# Swaps in a minibinder against a Kitasatospora cineracea carbohydrate-binding module

The target was the carbohydrate-binding module family 20 domain-containing protein from Kitasatospora cineracea.

Target sequence: MSSAPRRGDTAAAGTISPIDERWNVSDGAPAAAAFHATATTAYGQNPYLAGNLAELGGWDPAKAVPLTTGSGSYPVWSAGLQLPAGTPIAYEYLLKNPDGTVIWESGDNRTATTPPTGTFTADDTWR

Starting minibinder: NFMSRSEFIRWVKEAMEKAEERPLSEEQLREIKEAIRAGDFDKAKKLLYKFKGIYREALEIAESL

The predicted pose of the binder on its target:
């Protein structure tokens, strides 16, 4: 059994179809996305980015995107990734504790729309 | 490409097979139910992960829409 290509594009189908040019409209080059989150953390606590898109883990904390920092950047944690261009997103930050528990930031989901061209940048502070 | 009702129902059924539900506060329950009733299934999915609860009730509400 094989799955046939679907009409249009799913969230994960960012590539252009070689079949015909109408597929070019929905799936232009991905947008580079830079997420910066200011968060003070306890030892062993690490921040992650979660969101609605598959690239953001589909809200599953086990699939959330890790954020990283260094001595010169702390308390700013960052991740860079590719997201579909021109696309509304919803996202939220979380912390993973050494004991495996997860703390989600407070408030409603953050929302944005990735640009049709160029770079998306988020500069957020843990709530 | 926000989540549809049918995608949410499928996801909830799979999640129920893998996880035990936890007791939730009345406010947490209200938030999830309101998201489902509003058809905001991405928010509902996120809240179910955040609070780790009420998959069976979430399924019942979504199926009744």
């Amino acid at each position: 059994m094989s799955s046939a290509p679907r009409r249009g594009d799913t969230a994960a189908a960012g590539t252009i179809s070689p079949i015909d040019e109408r597929w070019n409209v929905s799936d232009g080059a991905p947008a580079a996305a830079a997420f910066h989150a200011t968060a003070t953390t306890a030892y062993g606590q690490n921040p992650y980015l979660a969101g609605n898109l598959a690239e953001l883990g589909g809200w599953d904390p086990a699939k959330a995107v890790p954020l990283t920092t260094g001595s010169g950047s702390y308390p700013v944690w960052s991740a860079g990734l590719q997201l579909p261009a021109g696309t509304p997103i919803a996202y939220e930050y979380l912390l993973k504790n050494p004991d495996g528990t997860v703390i989600w930031e407070s408030g409603d989901n953050r929302t944005a729309t990735t640009p049709p061209t160029g770079t998306f940048t988020a500069d957020d502070t843990w709530r | 490409n926000f989540m549809s009702r049918s995608e949410f129902i499928r996801w909830v059924k799979e999640a129920m097979e893998k996880a035990e539900e936890r007791p939730l506060s009345e406010e947490q329950l209200r938030e999830i139910k309101e998201a489902i009733r509003a058809g905001d299934f991405d928010k509902a999915k996120k809240l179910l992960y955040k609070f780790k609860g009420i998959y069976r009730e979430a399924l019942e509400i979504a199926e009744s829409l």

All structures and binding outcomes here were computational predictions, and none was measured.

## N1Q

The first mutant, N1Q, was predicted to be neutral. Neither asparagine nor the longer glutamine made a lasting target contact from the binder's N-terminal loop. The starting design remained the parent, meaning the best design so far, on which each new mutant was built and against which it was judged.

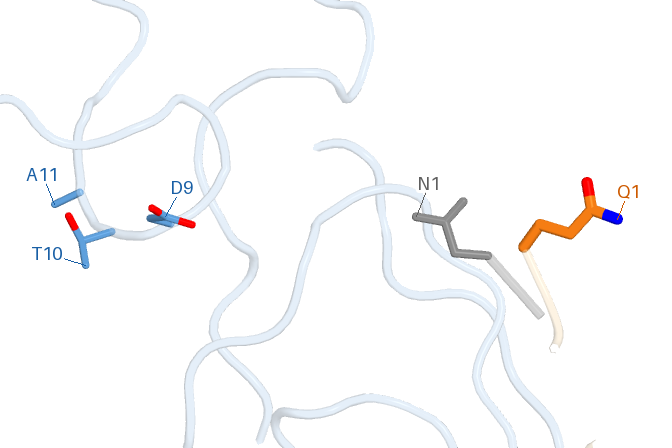
N1Q near target D9, T10 and A11, with the old side chain in gray, the new one in orange and target residues in blue. Throughout, dashed lines are the polar contacts of just the one model drawn; the text follows the consensus of the predictions, so the two can differ.

## D42S

With D42S, in binder helix 3, the modelled interface improved greatly. Aspartate had made only a backbone hydrogen bond to target W59. Serine kept that bond and added one from its side chain to the same tryptophan, although binder K45 stopped resting against W59. A small, neutral hydroxyl probably suited this spot better than a carboxylate, which is costly to strip of water. This mutant became the parent.

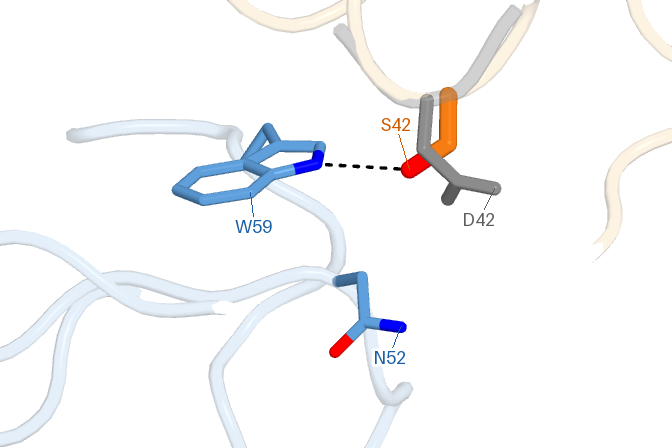
D42S beside target N52 and W59.

## W11F and F41Y

Together, W11F and F41Y were computed to be unfavorable, and the pair was dropped. Binder positions 11, in helix 1, and 41, in helix 3, had no persistent target contact before or after, so the contacts did not explain the decline.

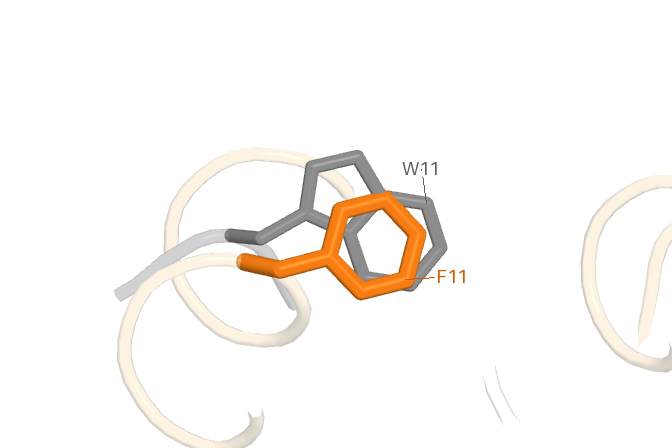
W11F, with no target residue close enough to be drawn.

## S42G

The S42G swap was predicted to be harmful. Glycine preserved the backbone hydrogen bond to target W59 but had no hydroxyl for the side-chain bond, which suggested that serine offered more than small size. Glycine's flexibility may also have loosened helix 3. Serine stayed.

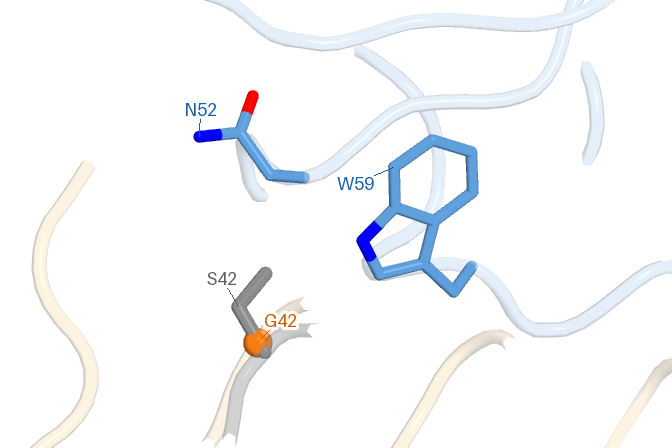
S42G next to target N52 and W59.

## N1Q and S42N

The modelled interface deteriorated sharply when N1Q was paired with S42N. In the parent, binder N1 only grazed target N52, L53 and P88, whereas Q1 settled against P88. Binder N42, however, lost serine's hydrogen bonds to target W59 and merely brushed it and N52. Since N1Q had been neutral on the earlier parent, S42N was the likelier cause, perhaps because its amide did not fit where the hydroxyl had. Neither swap was kept.

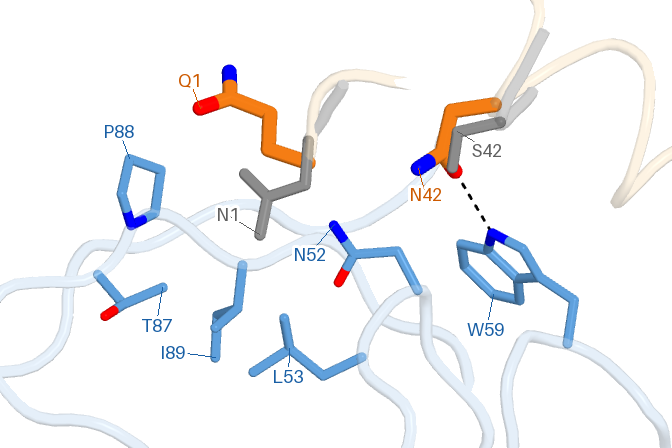
N1Q and S42N among target residues including N52, L53, W59 and P88.

## N1L and K45E

A mutant carrying N1L and K45E was predicted to be strongly deleterious and was discarded. It could not be placed reliably on the target, leaving its contacts unknown. In the parent, binder N1 made only glancing contacts, while K45 in helix 3 hydrogen-bonded to the backbone of target G58. Glutamate cannot replace lysine as a donor to a backbone carbonyl, which offered a plausible explanation, though the leucine may have contributed.

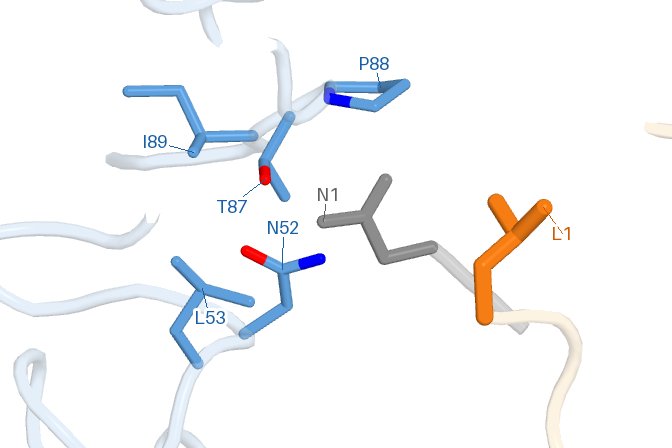
N1L laid onto the parent's pose, near target N52, L53 and P88.

## K46R and K50F

Swapping in K46R and K50F, both in helix 3, was computed to be highly unfavorable, so the lysines stayed. Binder K46 had lain against target W59, W104 and N109, with a salt bridge to E92 and a hydrogen bond to N109. Binder K50 had also paired with E92 and leaned on W104.

No dependable binding mode emerged for the mutant. Lysine seemed well suited here, with a hydrocarbon stem to cover tryptophan and a charged tip to meet glutamate. Arginine's broader head, phenylalanine's uncharged ring or both could have upset that fit.

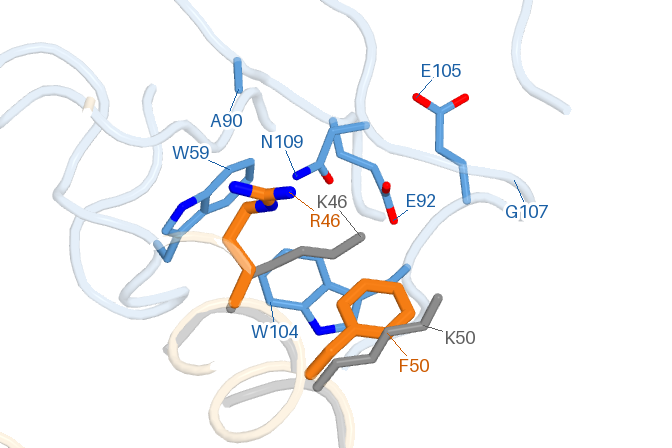
K46R and K50F overlaid on the parent's pose, with target residues including W59, E92, W104 and N109.

## S42M and Y49R

S42M with Y49R was predicted to be very harmful and was not carried forward. In the parent, binder S42 hydrogen-bonded to target W59, and Y49, two turns along helix 3, sat against target W59, D60 and P61. The mutant's placement was uncertain. Methionine put bulk where a small hydroxyl had been, and arginine removed a ring suited to tryptophan and proline surfaces, so either might have been responsible.

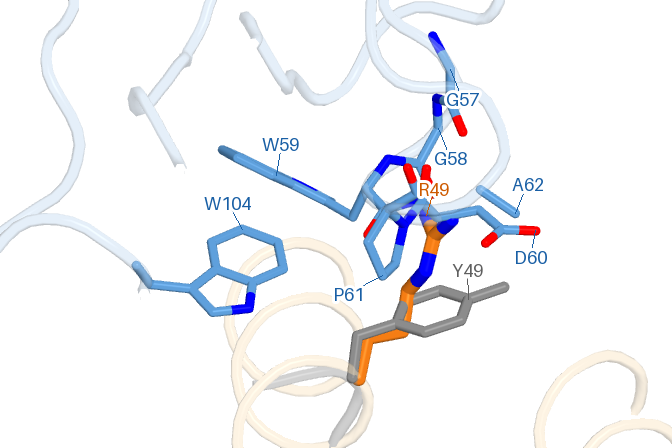
Y49R placed on the parent's pose, by target W59, D60 and P61.

## K50R and Y55F

Under K50R plus Y55F, the modelled interface deteriorated severely, and the parent stood. Binder R50 retained lysine's salt bridge to target E92 and its packing with W104, and gained a hydrogen bond to the backbone of E105. Binder position 55, in helix 4, did not engage the target steadily as either residue. Nothing in these contacts accounted for the loss.

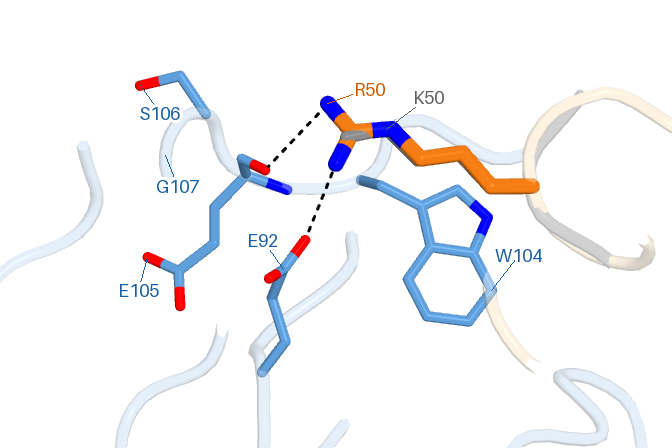
K50R with target E92, W104 and E105.

## K45I and K50Q

The K45I and K50Q mutant was computed to be very unfavorable and was set aside. No trustworthy pose was found for it. Isoleucine's side chain could not reproduce binder K45's hydrogen bond to target G58, and neutral glutamine could not reproduce K50's salt bridge to target E92. Either loss, or the reduced positive charge on helix 3, may have mattered.

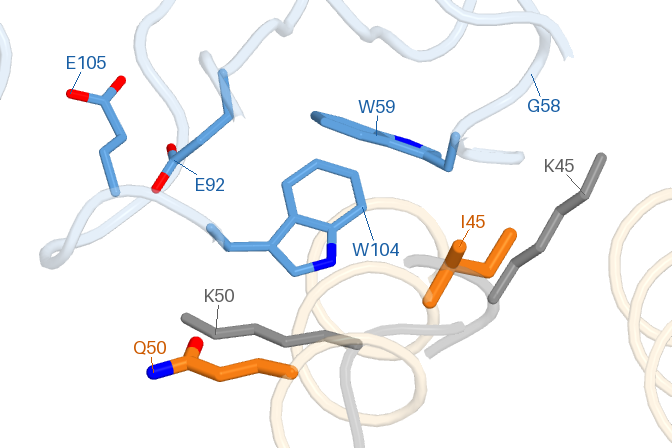
K45I and K50Q with target G58, W59, E92, W104 and E105.

## W11F and I54G

Combining W11F with I54G was predicted to be beneficial, and this mutant became the parent. Neither binder position held a steady target contact before or after, and binder K50 even lost its salt bridge to target E92, so the contacts left the gain unexplained. Glycine may have eased the loop leading into helix 4. W11F had now appeared in both a losing and a winning pair, and its own effect remained unknown.

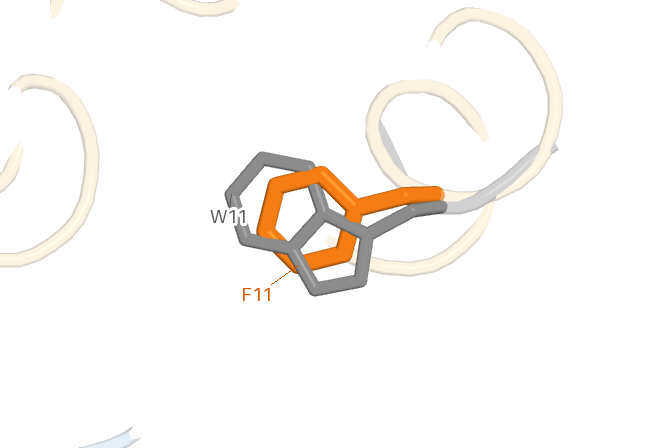
W11F in the binder, with no target residue within drawing range.

## K50R

On its own, K50R was predicted to be deleterious. In the new parent, binder K50 simply rested on target W104. Arginine kept that contact, restored the salt bridge to target E92 and hydrogen-bonded to the backbone of E105. Extra contacts thus did not guarantee a better prediction; possibly the larger group carried a cost in strain or desolvation. The result also implicated K50R in the earlier decline with Y55F. Lysine was retained.

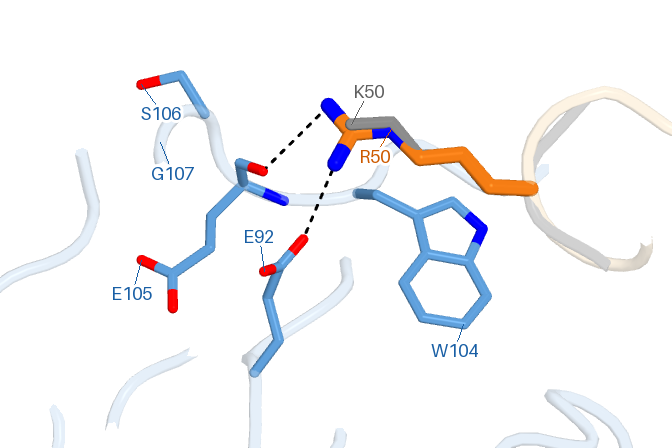
K50R alongside target E92, W104, E105, S106 and G107.

## K46N

The single swap K46N was computed to be strongly unfavorable and was rejected. The binder no longer had a well-defined position on the target. Asparagine was probably too short to lie along target W59 and W104 and reach N109 as lysine had, and it lacked the charge to pair with E92. This was the most direct evidence that the modelled interface depended on binder K46.

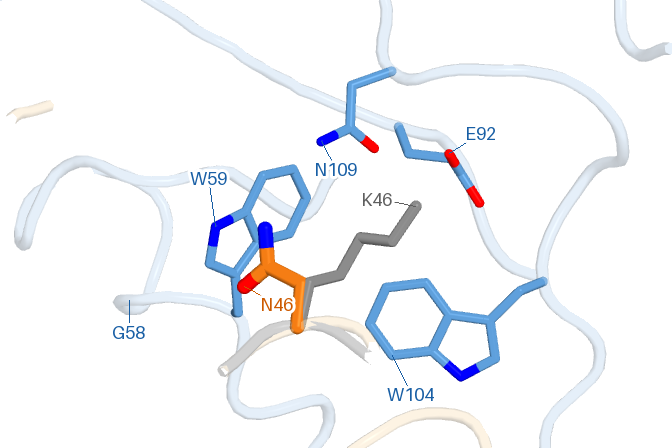
K46N superimposed on the parent's pose, amid target G58, W59, E92, W104 and N109.

## F2M and Y49R

F2M together with Y49R was predicted to be severely harmful, leaving the parent unchanged. No reliable complex was obtained. Binder F2, in the N-terminal loop, had touched target P88 in the starting design but had no stable contact in this parent, whereas Y49 still covered target W59, D60 and P61. Both mutants containing Y49R had fared very poorly, which pointed to the lost ring, although that swap was never tested alone.

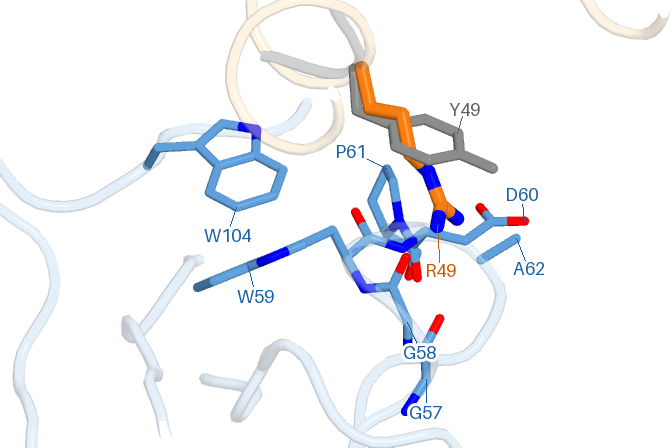
Y49R mapped onto the parent's pose, with target residues including W59, D60 and P61.

## K46E and Y49F

The modelled interface deteriorated drastically with K46E and Y49F, and neither was adopted. The mutant's pose was too uncertain to read contacts from. K46E put a negative charge where binder lysine had paired with target E92, making repulsion a likely cause. Y49F kept the ring that had met target W59, D60 and P61, but the effect of removing its hydroxyl could not be separated out.

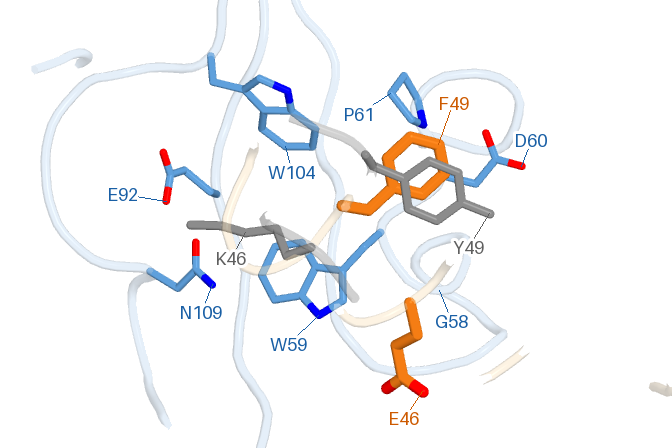
K46E and Y49F with target W59, D60, P61, E92, W104 and N109.

## N1S and K43L

The N1S and K43L mutant was computed to be favorable and became the parent. Neither old residue had a consistent target contact in the previous parent. Binder S1 now made a backbone hydrogen bond to target N52, and L43, in helix 3, lightly brushed target N109. A better-anchored N terminus, the helix-friendly leucine or both could have supplied the gain.

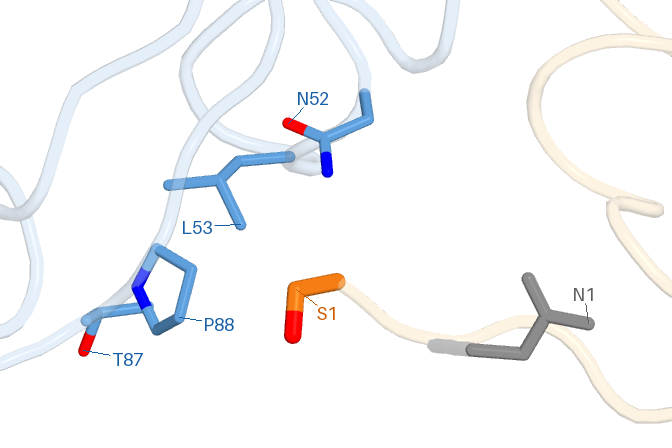
N1S near target N52, L53, T87 and P88, with the old binder laid onto the new pose.

## N1S, W11F, D42S, K43L and I54G together

The best design overall carried these five swaps. Its interface was predicted with confidence and was computed to be far more favorable than that of the starting design.

Final minibinder: SFMSRSEFIRFVKEAMEKAEERPLSEEQLREIKEAIRAGDFSLAKKLLYKFKGGYREALEIAESL

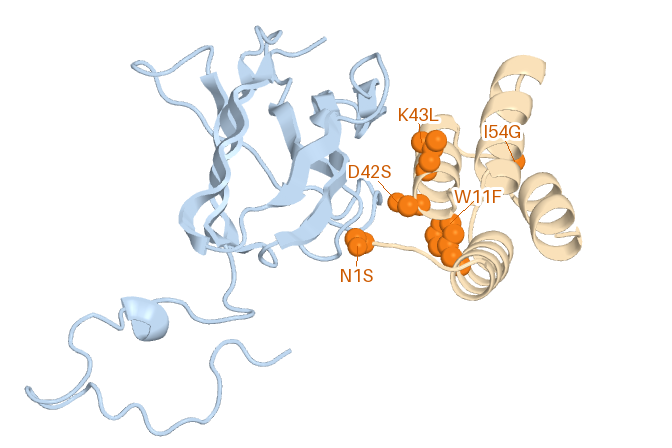
The whole final complex, with the target in pale blue, the binder in pale orange and side chains that differ from the start as orange spheres.

## What the predictions favored

The predictions favored one face of binder helix 3 set against target W59 and W104 and their neighbors. At binder position 42 they preferred serine, which hydrogen-bonded to W59 through both backbone and side chain. Position 46 called for a long, positive lysine that could lie against both tryptophans and reach target E92 and N109. At position 50, lysine on target W104 did better than arginine.

Paired swaps gave less direct support for a donor at binder position 45, facing the target G58 backbone, and an aromatic ring at 49, over target W59, D60 and P61. The gains from binder S1 with L43, and F11 with G54, likewise belonged to the pairs.

The clearest things to avoid in the binder were aspartate or glycine at 42, asparagine at 46 and arginine at 50. Asparagine or methionine at 42, glutamate or isoleucine at 45, arginine or glutamate at 46, arginine at 49, and phenylalanine or glutamine at 50 were also suspect, each having appeared only in double mutants predicted to be very harmful.